# An antibody Fv against ribosomal protein bS6

The target is the small ribosomal subunit protein bS6 from Planctomycetota: MTTTEIRNGKYEAMFLFPQAASADLTAAIDHIKECLSKGDATLCSLVKWDERRLAYDVKGNKRGVYFLTRFTADTRKVKEIERDCRLSEKMLRALIVRNDELTDEQMSNVEAAQRTADEVKLREDAPATSEE

The starting binder is an antibody Fv: VH: QVQLTESGPGLVAPSQSLSITCTVSGFSLTSSMVHWVRQPPGKGLEWLVVIYASGRTYYNSALKSRLSISKDNSKSQVFLKMNSLQTDDTAMYYCARSSSMDYWGQGTTLTVSS VL: DIELTQSPATLSVTPGDSVSLSCRASQSVYYNLHWYQQKSHESPRLLIKYTNQLASGIPSRFSGSGSGTDFTLSINSVETEDFGMYFCQQDFTNTGTFGGGTKLEIK

The two are predicted to dock like this:
Amino acid sequence: MTTTEIRNGKYEAMFLFPQAASADLTAAIDHIKECLSKGDATLCSLVKWDERRLAYDVKGNKRGVYFLTRFTADTRKVKEIERDCRLSEKMLRALIVRNDELTDEQMSNVEAAQRTADEVKLREDAPATSEE
Amino acid sequence: QVQLTESGPGLVAPSQSLSITCTVSGFSLTSSMVHWVRQPPGKGLEWLVVIYASGRTYYNSALKSRLSISKDNSKSQVFLKMNSLQTDDTAMYYCARSSSMDYWGQGTTLTVSS
Amino acid sequence: DIELTQSPATLSVTPGDSVSLSCRASQSVYYNLHWYQQKSHESPRLLIKYTNQLASGIPSRFSGSGSGTDFTLSINSVETEDFGMYFCQQDFTNTGTFGGGTKLEIK
């Protein structure tokens, strides 16, 4: 039997939703999982980063809700995830970045996900605090 | 109001097939996933299957050869079929919505007996 | 396949006691661990989602903690309506495995 090379990568992603999503965060999280499932991805951690005014209107929205996530996925299928996010009528934007340097502990740590997002320098100046 | 309601045959003979329906209201099957979970009398919860809003499905690996799930979005119905029933398939069958199962139906009892 | 092991199987307490229920996963489920309560002859009810987030309508005496493989449900000052079964469930994989449950009963 040949051993199949594993092509799972570690990813960090920001998902931006309209402000209205703050009224039902479970629906937004389910939609993220729906998109990720198209690439056989597994969500390792998720934090709602912040509700903030956008630097410019995004699909007619002046404010949005950010989710910062870490997931594993088959690297060959991440483009399917990106395509699904781009075509989504529920989501405004997605930014997905590969980072295989993350440890398993960092993948599940909501504070580590928050710190990484701050270092990537998202669209807004001040970073969100990690909270429930 | 979000509601899920299971309906099924109640009593089925061994080797026959189960067909049960989860009828939902207060949310759309195009926006939310639905799970099936069963509970044998006096025992714990056993997850069976999920159908995603997209129609993608995942099955309990031990039961995969006997299970199928489908849905009709326009009728707000999710269908579970299980083949080759045995007496140890006797249980309460629940449907529940969302990845964190925030809403459950009241369940429908299936008894498999000759 | 991920297995969830809940301990203890039964916990006998007096109303007013504070308790902790354990759920251990056979491999990391990261953040993806939920807790449910089931009273006799009722459907399960979501208590805690994603390790430590209290579900809507759940009293603040319930809380969750943990990560990876080790998770805890805590009940501060148990009330008489809290007696029943408690289940943990993972959704890290695309399958939704449940633990075997812990029975919380009156001493």

The site centres on a target helix running through T26, D30, K33, E34 and S37, and the neighbouring strand from T42 to L46, with D24, D40, K90 and S108 around the margins. At the start, VH lies along the helix, while VL spans helix and strand.

Binder residues carry VH or VL and are numbered sequentially along each chain; all other residues are the target's. Every structure and binding effect here is computed, not measured. Each trial builds on the best design so far, the parent.

## CDR-L3 and its neighbours

Is the Fv a worse binder after VL F92->E? Yes, it is predicted to bind far worse. The phenylalanine, in CDR-L3, rests against T42, and the variant has no reliable pose. A carboxylate is probably a poor fit against this uncharged stretch of strand, especially beside the acidic VL D91.

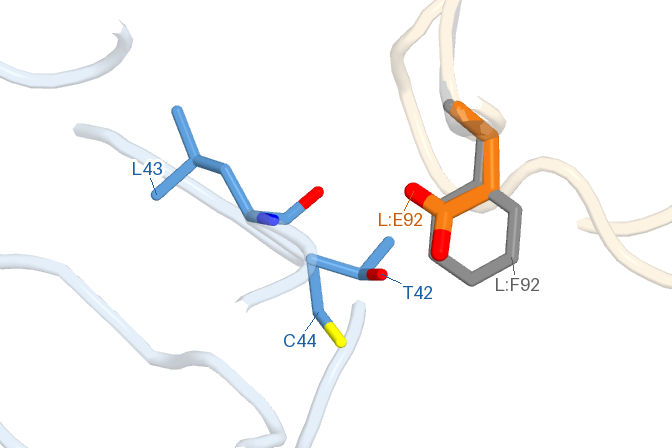
VL F92->E laid onto the parent's pose near T42, L43 and C44, with the old side chain gray, the new one orange and target residues blue. Dashes in these pictures mark polar contacts in a single prediction; the text counts only contacts that most of the models share.

With VH R56->P and VL F92->W, would the binder lose grip? Yes, its predicted grip loosens, and the model cannot place it with confidence. Proline cannot keep the CDR-H2 arginine's salt bridge with D40 or its hydrogen bond to the S37 backbone, while tryptophan adds bulk at T42. Either could be responsible.

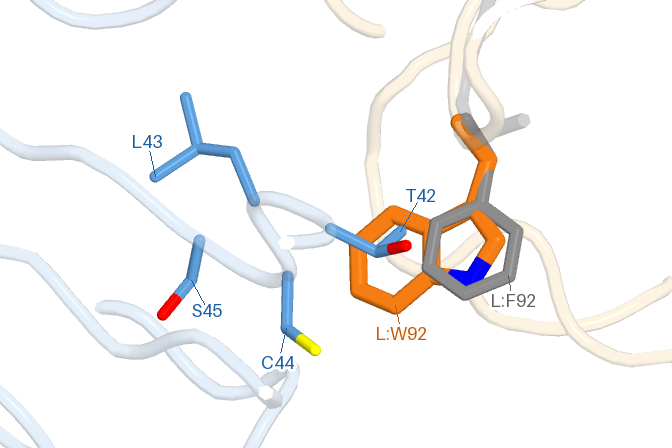
VL F92->W laid onto the parent's pose beside target residues T42 to S45.

How do VH S98->Y and VL D91->K alter the interaction? The predicted interaction is greatly diminished, again without a dependable pose. The CDR-H3 serine only grazes T26 and D30, but VL D91 forms a salt bridge with K33. Putting lysine opposite lysine is the likelier culprit, though the tyrosine is not tested alone.

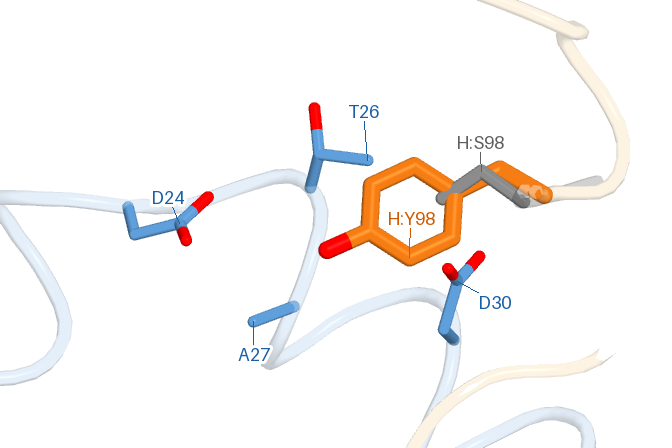
VH S98->Y laid onto the parent's pose near D24, T26, A27 and D30.

Is VL Y50->Q with VL F92->A an upgrade? Yes, a predicted upgrade, and this becomes the parent. The CDR-L2 tyrosine lies against I29 and K33 and hydrogen-bonds to K33; glutamine holds no lasting contact. VL A92 gives up packing on T42 but forms a backbone-to-backbone hydrogen bond with L43, and VH S99 gains a bond to K33. A small side chain may let CDR-L3 approach the strand, although neither change can be credited alone.

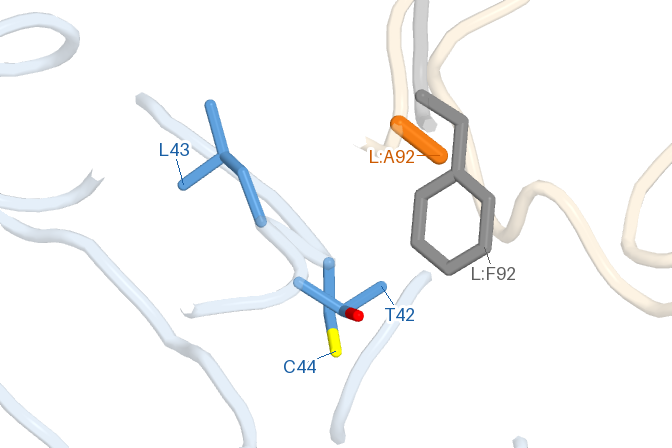
VL F92->A beside T42, L43 and C44.

## CDR-H2 along the helix

Does binding drop with VH Y58->F and VL Q53->A? No, it holds roughly steady in the prediction, and the parent stays. Phenylalanine loses the tyrosine's hydrogen bond to the S37 backbone but still lies against S37, so the hydroxyl seems dispensable. VL position 53, in CDR-L2, has no stable contact before or after.

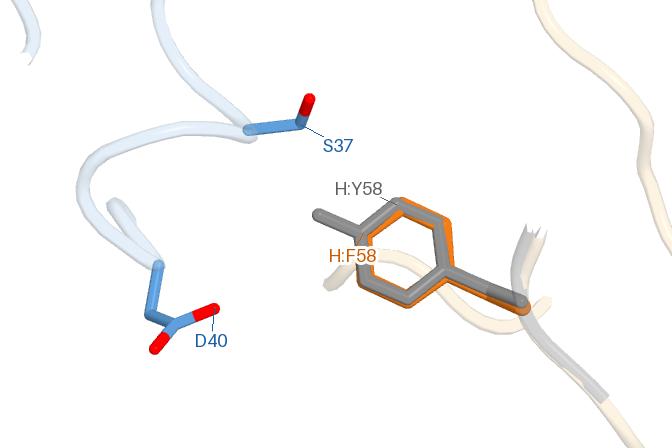
VH Y58->F near S37 and D40.

Is the Fv a worse binder after VH Y52->S and VL N94->I? Yes, it is expected to bind far worse. The CDR-H2 tyrosine covers E34 and S37, whereas serine reaches only E34, with a new hydrogen bond. In CDR-L3, isoleucine still touches S37 but cannot make the asparagine's bond to D40. The pose shifts, and VH S54 and VH R56 lose bonds to E34, suggesting that the whole loop is unsettled.

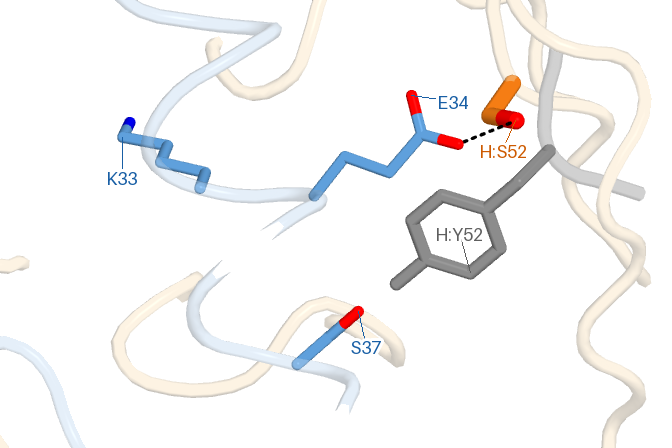
VH Y52->S beside K33, E34 and S37.

Would VH A53->Y with VH D102->N cost the binder its grip? Yes, the modelled grip loosens. Where the CDR-H2 alanine scarcely reaches E34 and K90, tyrosine packs and hydrogen-bonds with H31 and E34. In CDR-H3, asparagine turns a faint contact with T26 into a hydrogen bond. However, VL N94 lets go of S37 and D40, so the local gains may come at a cost elsewhere.

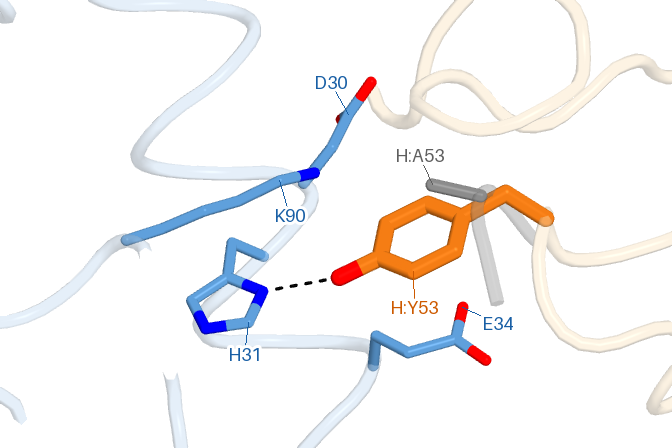
VH A53->Y among D30, H31, E34 and K90.

## CDR-L1 at the strand, VH at the helix

How do VL Y31->N and VL N32->L, both in CDR-L1, alter the interaction? The computed interaction is diminished. VL N31 keeps the backbone bond with C44 and trades the tyrosine's packing on S108 and V110 for contacts with S45 and L46. VL L32 lies against L43 and C44 but lacks the amide that bonded to the L43 backbone. Losing either the ring or that amide could explain the result.

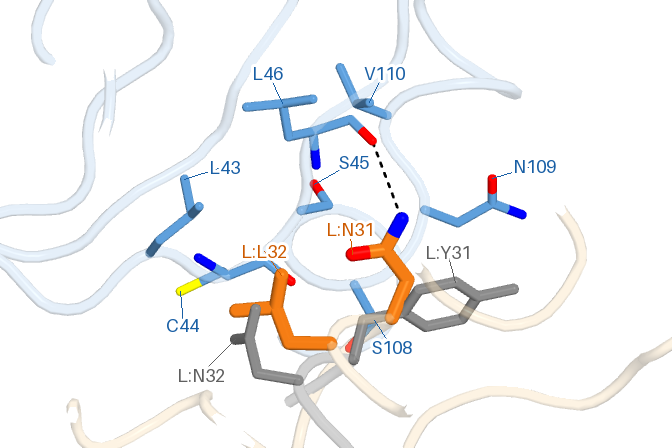
VL Y31->N and VL N32->L beside target residues L43 to L46 and S108 to V110.

Is VH Y52->S on its own an upgrade? No, a predicted downgrade. The ring's packing on E34 and S37 disappears, and serine finds no steady partner. VH Y58 and VL N94 also come off S37, so the tyrosine probably supports its neighbours. The loss is smaller than when VL N94->I accompanies it, hinting that the isoleucine adds a cost of its own.

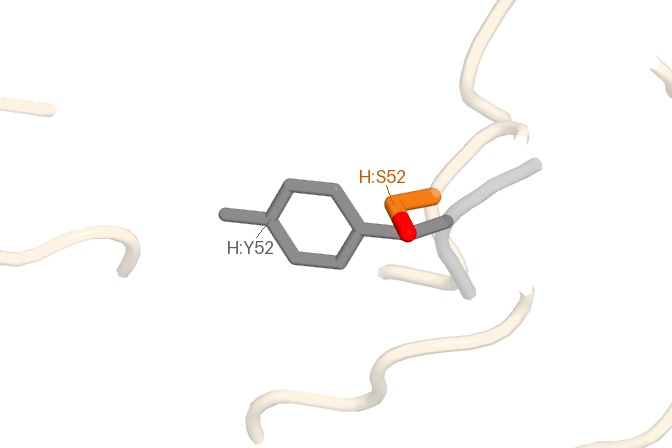
VH Y52->S with the parent laid onto the new pose, where no target residue is close enough to be drawn.

Does binding drop with VH R97->S and VH S98->A? Yes, it is predicted to drop. The arginine's slight contact with T26 goes, while alanine brushes T26 and D30 just as serine does. These contacts explain little; the arginine, at the base of CDR-H3, may help shape the loop.

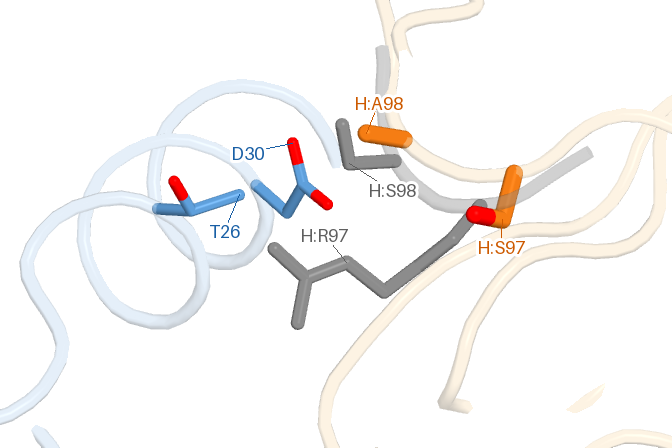
VH R97->S and VH S98->A near T26 and D30.

Is the Fv a worse binder after VL Y31->F? No, it is predicted to bind better, and this is the new parent. The tyrosine packs on S108 and V110 and shares a backbone bond with C44; phenylalanine instead lies along L43, C44 and S45. VL A92 gains a backbone hydrogen bond to T42, and VL N94 bonds to the S37 backbone. Without its hydroxyl, the ring apparently settles more comfortably onto the strand, and this single change earns the credit.

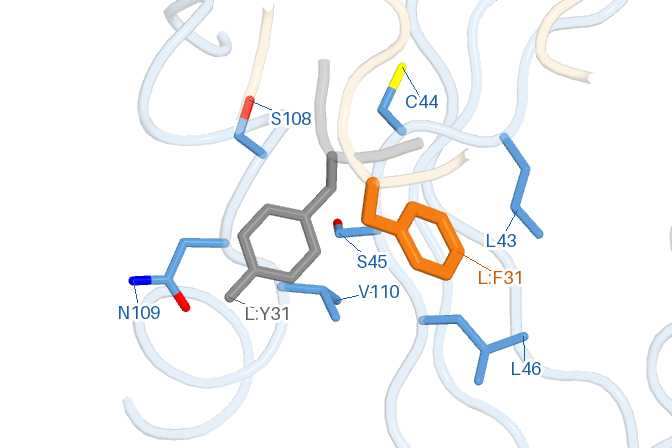
VL Y31->F beside target residues L43 to L46 and S108 to V110.

Would the binder lose grip with VH S31->N? No, its predicted grip stays about the same, and the parent is kept. Both residues merely skim K90 from CDR-H1, so this rim position probably contributes little.

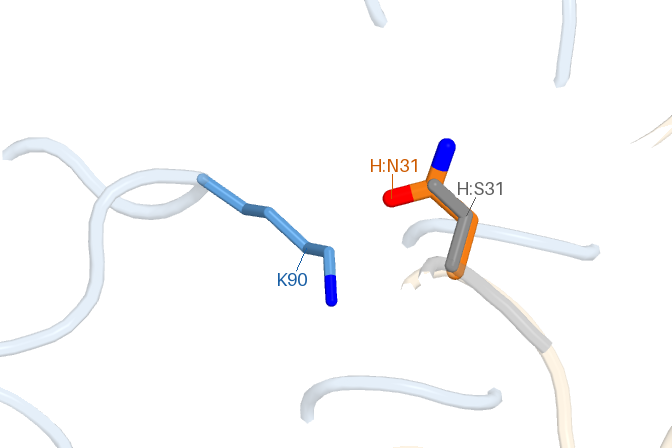
VH S31->N near K90.

## Across the helix and strand

How do VH A53->S and VL Q50->Y alter the interaction? They leave the predicted interaction essentially unaltered, so the parent stands. Serine keeps the backbone bond to E34 and adds another through its hydroxyl. The restored tyrosine packs on L25, T26 and I29, where glutamine only brushes I29 and K33. The pose is different, however, and the extra contacts bring no net gain.

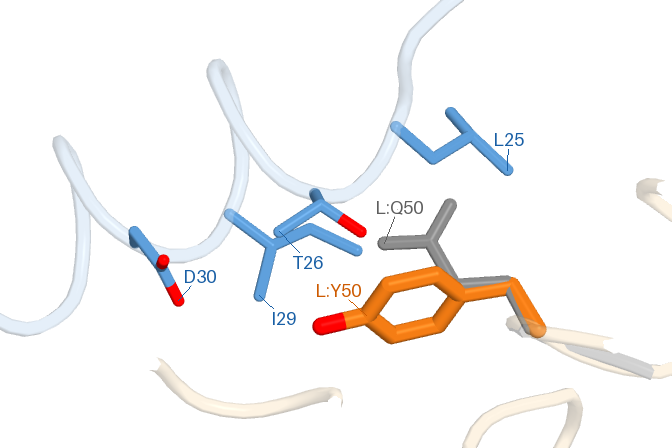
VL Q50->Y with the parent laid onto the new pose, near L25, T26, I29 and D30.

Is VH Y58->R with VL A92->H an upgrade? No, the model makes it a downgrade. Arginine keeps the bond to the S37 backbone and adds a salt bridge with D40, but loses the ring's packing. Histidine leans on T42 in place of alanine's backbone bond, while VL Y30 comes off T42 and VL F31 off L43. Renewed bulk may hold VL away from the strand, though the arginine could share the blame.

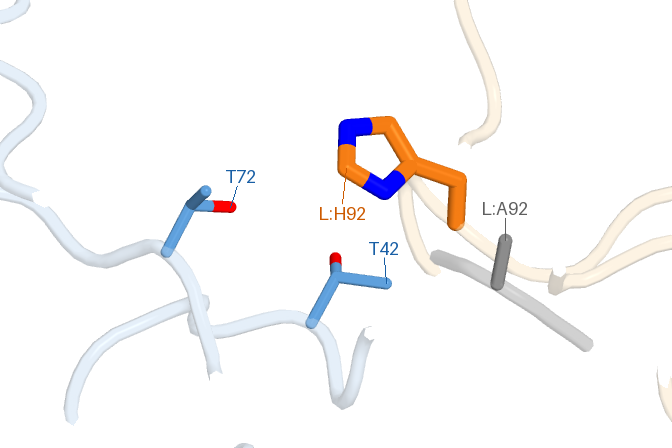
VL A92->H near T42 and T72.

Does binding drop with VL Y30->E and VL N94->Y? Yes, predicted binding drops steeply, and no trustworthy pose emerges. The CDR-L1 tyrosine spans T42, C44 and S108, a largely uncharged surface that glutamate probably covers poorly. A large ring may also disrupt the asparagine's fit and hydrogen bond at S37.

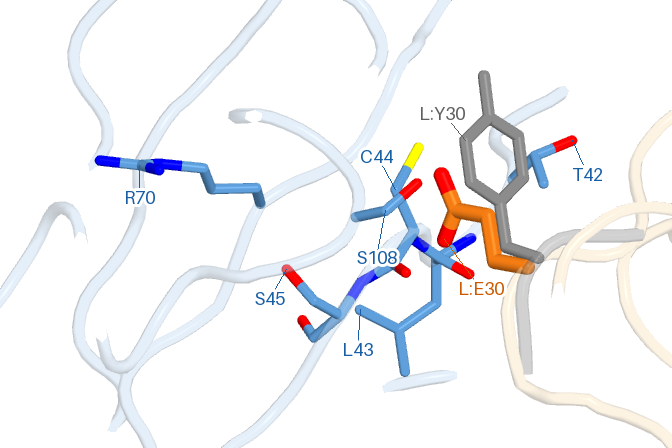
VL Y30->E laid onto the parent's pose near T42 to S45, R70 and S108.

Is the Fv a worse binder after VH S98->R and VL Q50->Y? No, it is expected to bind better, and both changes enter the parent. Where serine hardly touches T26 and D30, arginine stretches across T26, A27 and D30 to form a salt bridge with D24. The tyrosine turns glutamine's light touch on I29 into packing, and VL N32 gains a bond to K33. A long cation suits this acidic end of the helix, and since the tyrosine brings no gain alongside VH A53->S, the arginine is the likelier contributor, though it is not isolated.

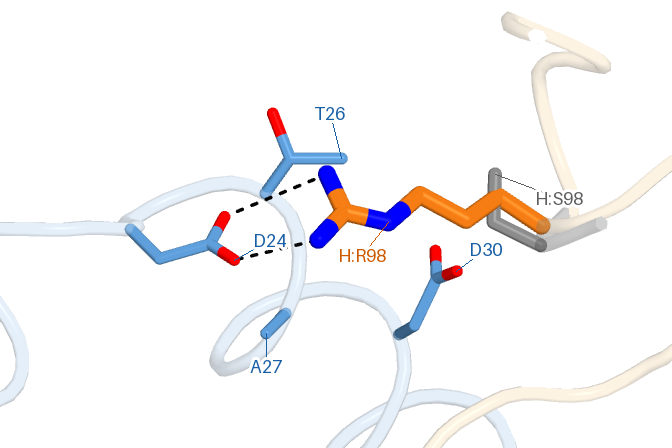
VH S98->R beside D24, T26, A27 and D30.

With VH T30->L and VL N94->L, would the binder lose grip? Yes, its computed grip loosens, and the parent remains. In CDR-H1, the threonine's backbone bond to K90 disappears, and leucine makes no lasting contact. VL L94 abandons S37 for K33 and L43. The pose shifts: VH R56 gains a salt bridge with D40, but VH Y58 loses its bond to S37 and VL Y30 leaves T42. The asparagine may help keep the Fv in register.

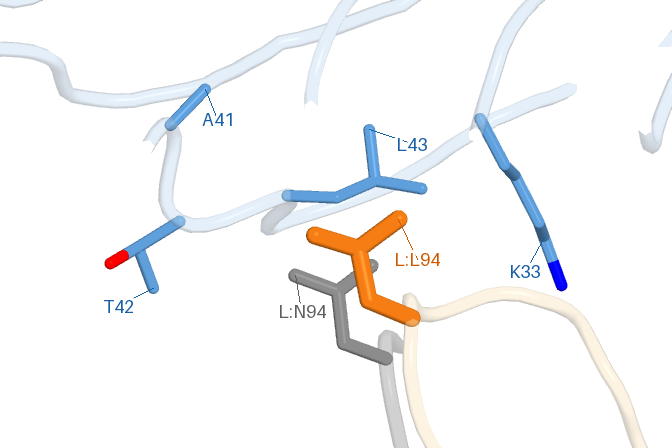
VL N94->L with the parent laid onto the new pose, near K33, A41, T42 and L43.

## What bS6 wants from a binder

The best design carries VH S98->R, VL Y31->F and VL F92->A, with VL position 50 back to tyrosine. It has a confidently modelled interface and is predicted to bind far better than the start: VH: QVQLTESGPGLVAPSQSLSITCTVSGFSLTSSMVHWVRQPPGKGLEWLVVIYASGRTYYNSALKSRLSISKDNSKSQVFLKMNSLQTDDTAMYYCARRSSMDYWGQGTTLTVSS VL: DIELTQSPATLSVTPGDSVSLSCRASQSVYFNLHWYQQKSHESPRLLIKYTNQLASGIPSRFSGSGSGTDFTLSINSVETEDFGMYFCQQDATNTGTFGGGTKLEIK

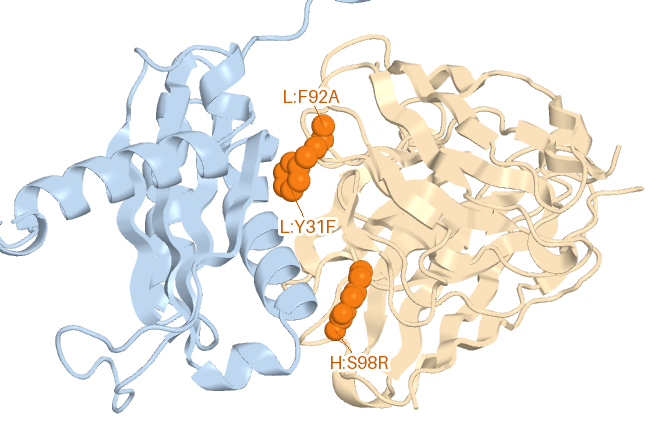
The whole final complex, with the target pale blue, the binder pale orange and side chains that differ from the start as orange spheres.

Along the helix, the predictions favor complementary charges: VH R98 reaching D24, and VL D91 paired with K33. They favor an aromatic VH Y52 over E34 and S37, and a ring at VH position 58, where the hydroxyl appears optional. VH S99 at D30 and VL N94 at S37 supply short polar contacts.

Along the strand, they favor aromatic cover from VL Y30 and VL F31, a small VL A92 whose backbone bonds to T42, and the amide of VL N32 linking K33 to the L43 backbone.

They disfavor glutamate at VL position 92 and shrinking VH Y52 to serine. On the weaker evidence of paired changes, they also disfavor glutamate at VL position 30, lysine at VL position 91, bulk at VL position 92 and hydrophobic replacements for VL N94. Throughout, a new hydrogen bond or salt bridge seems to help only when the contacts on both helix and strand largely survive.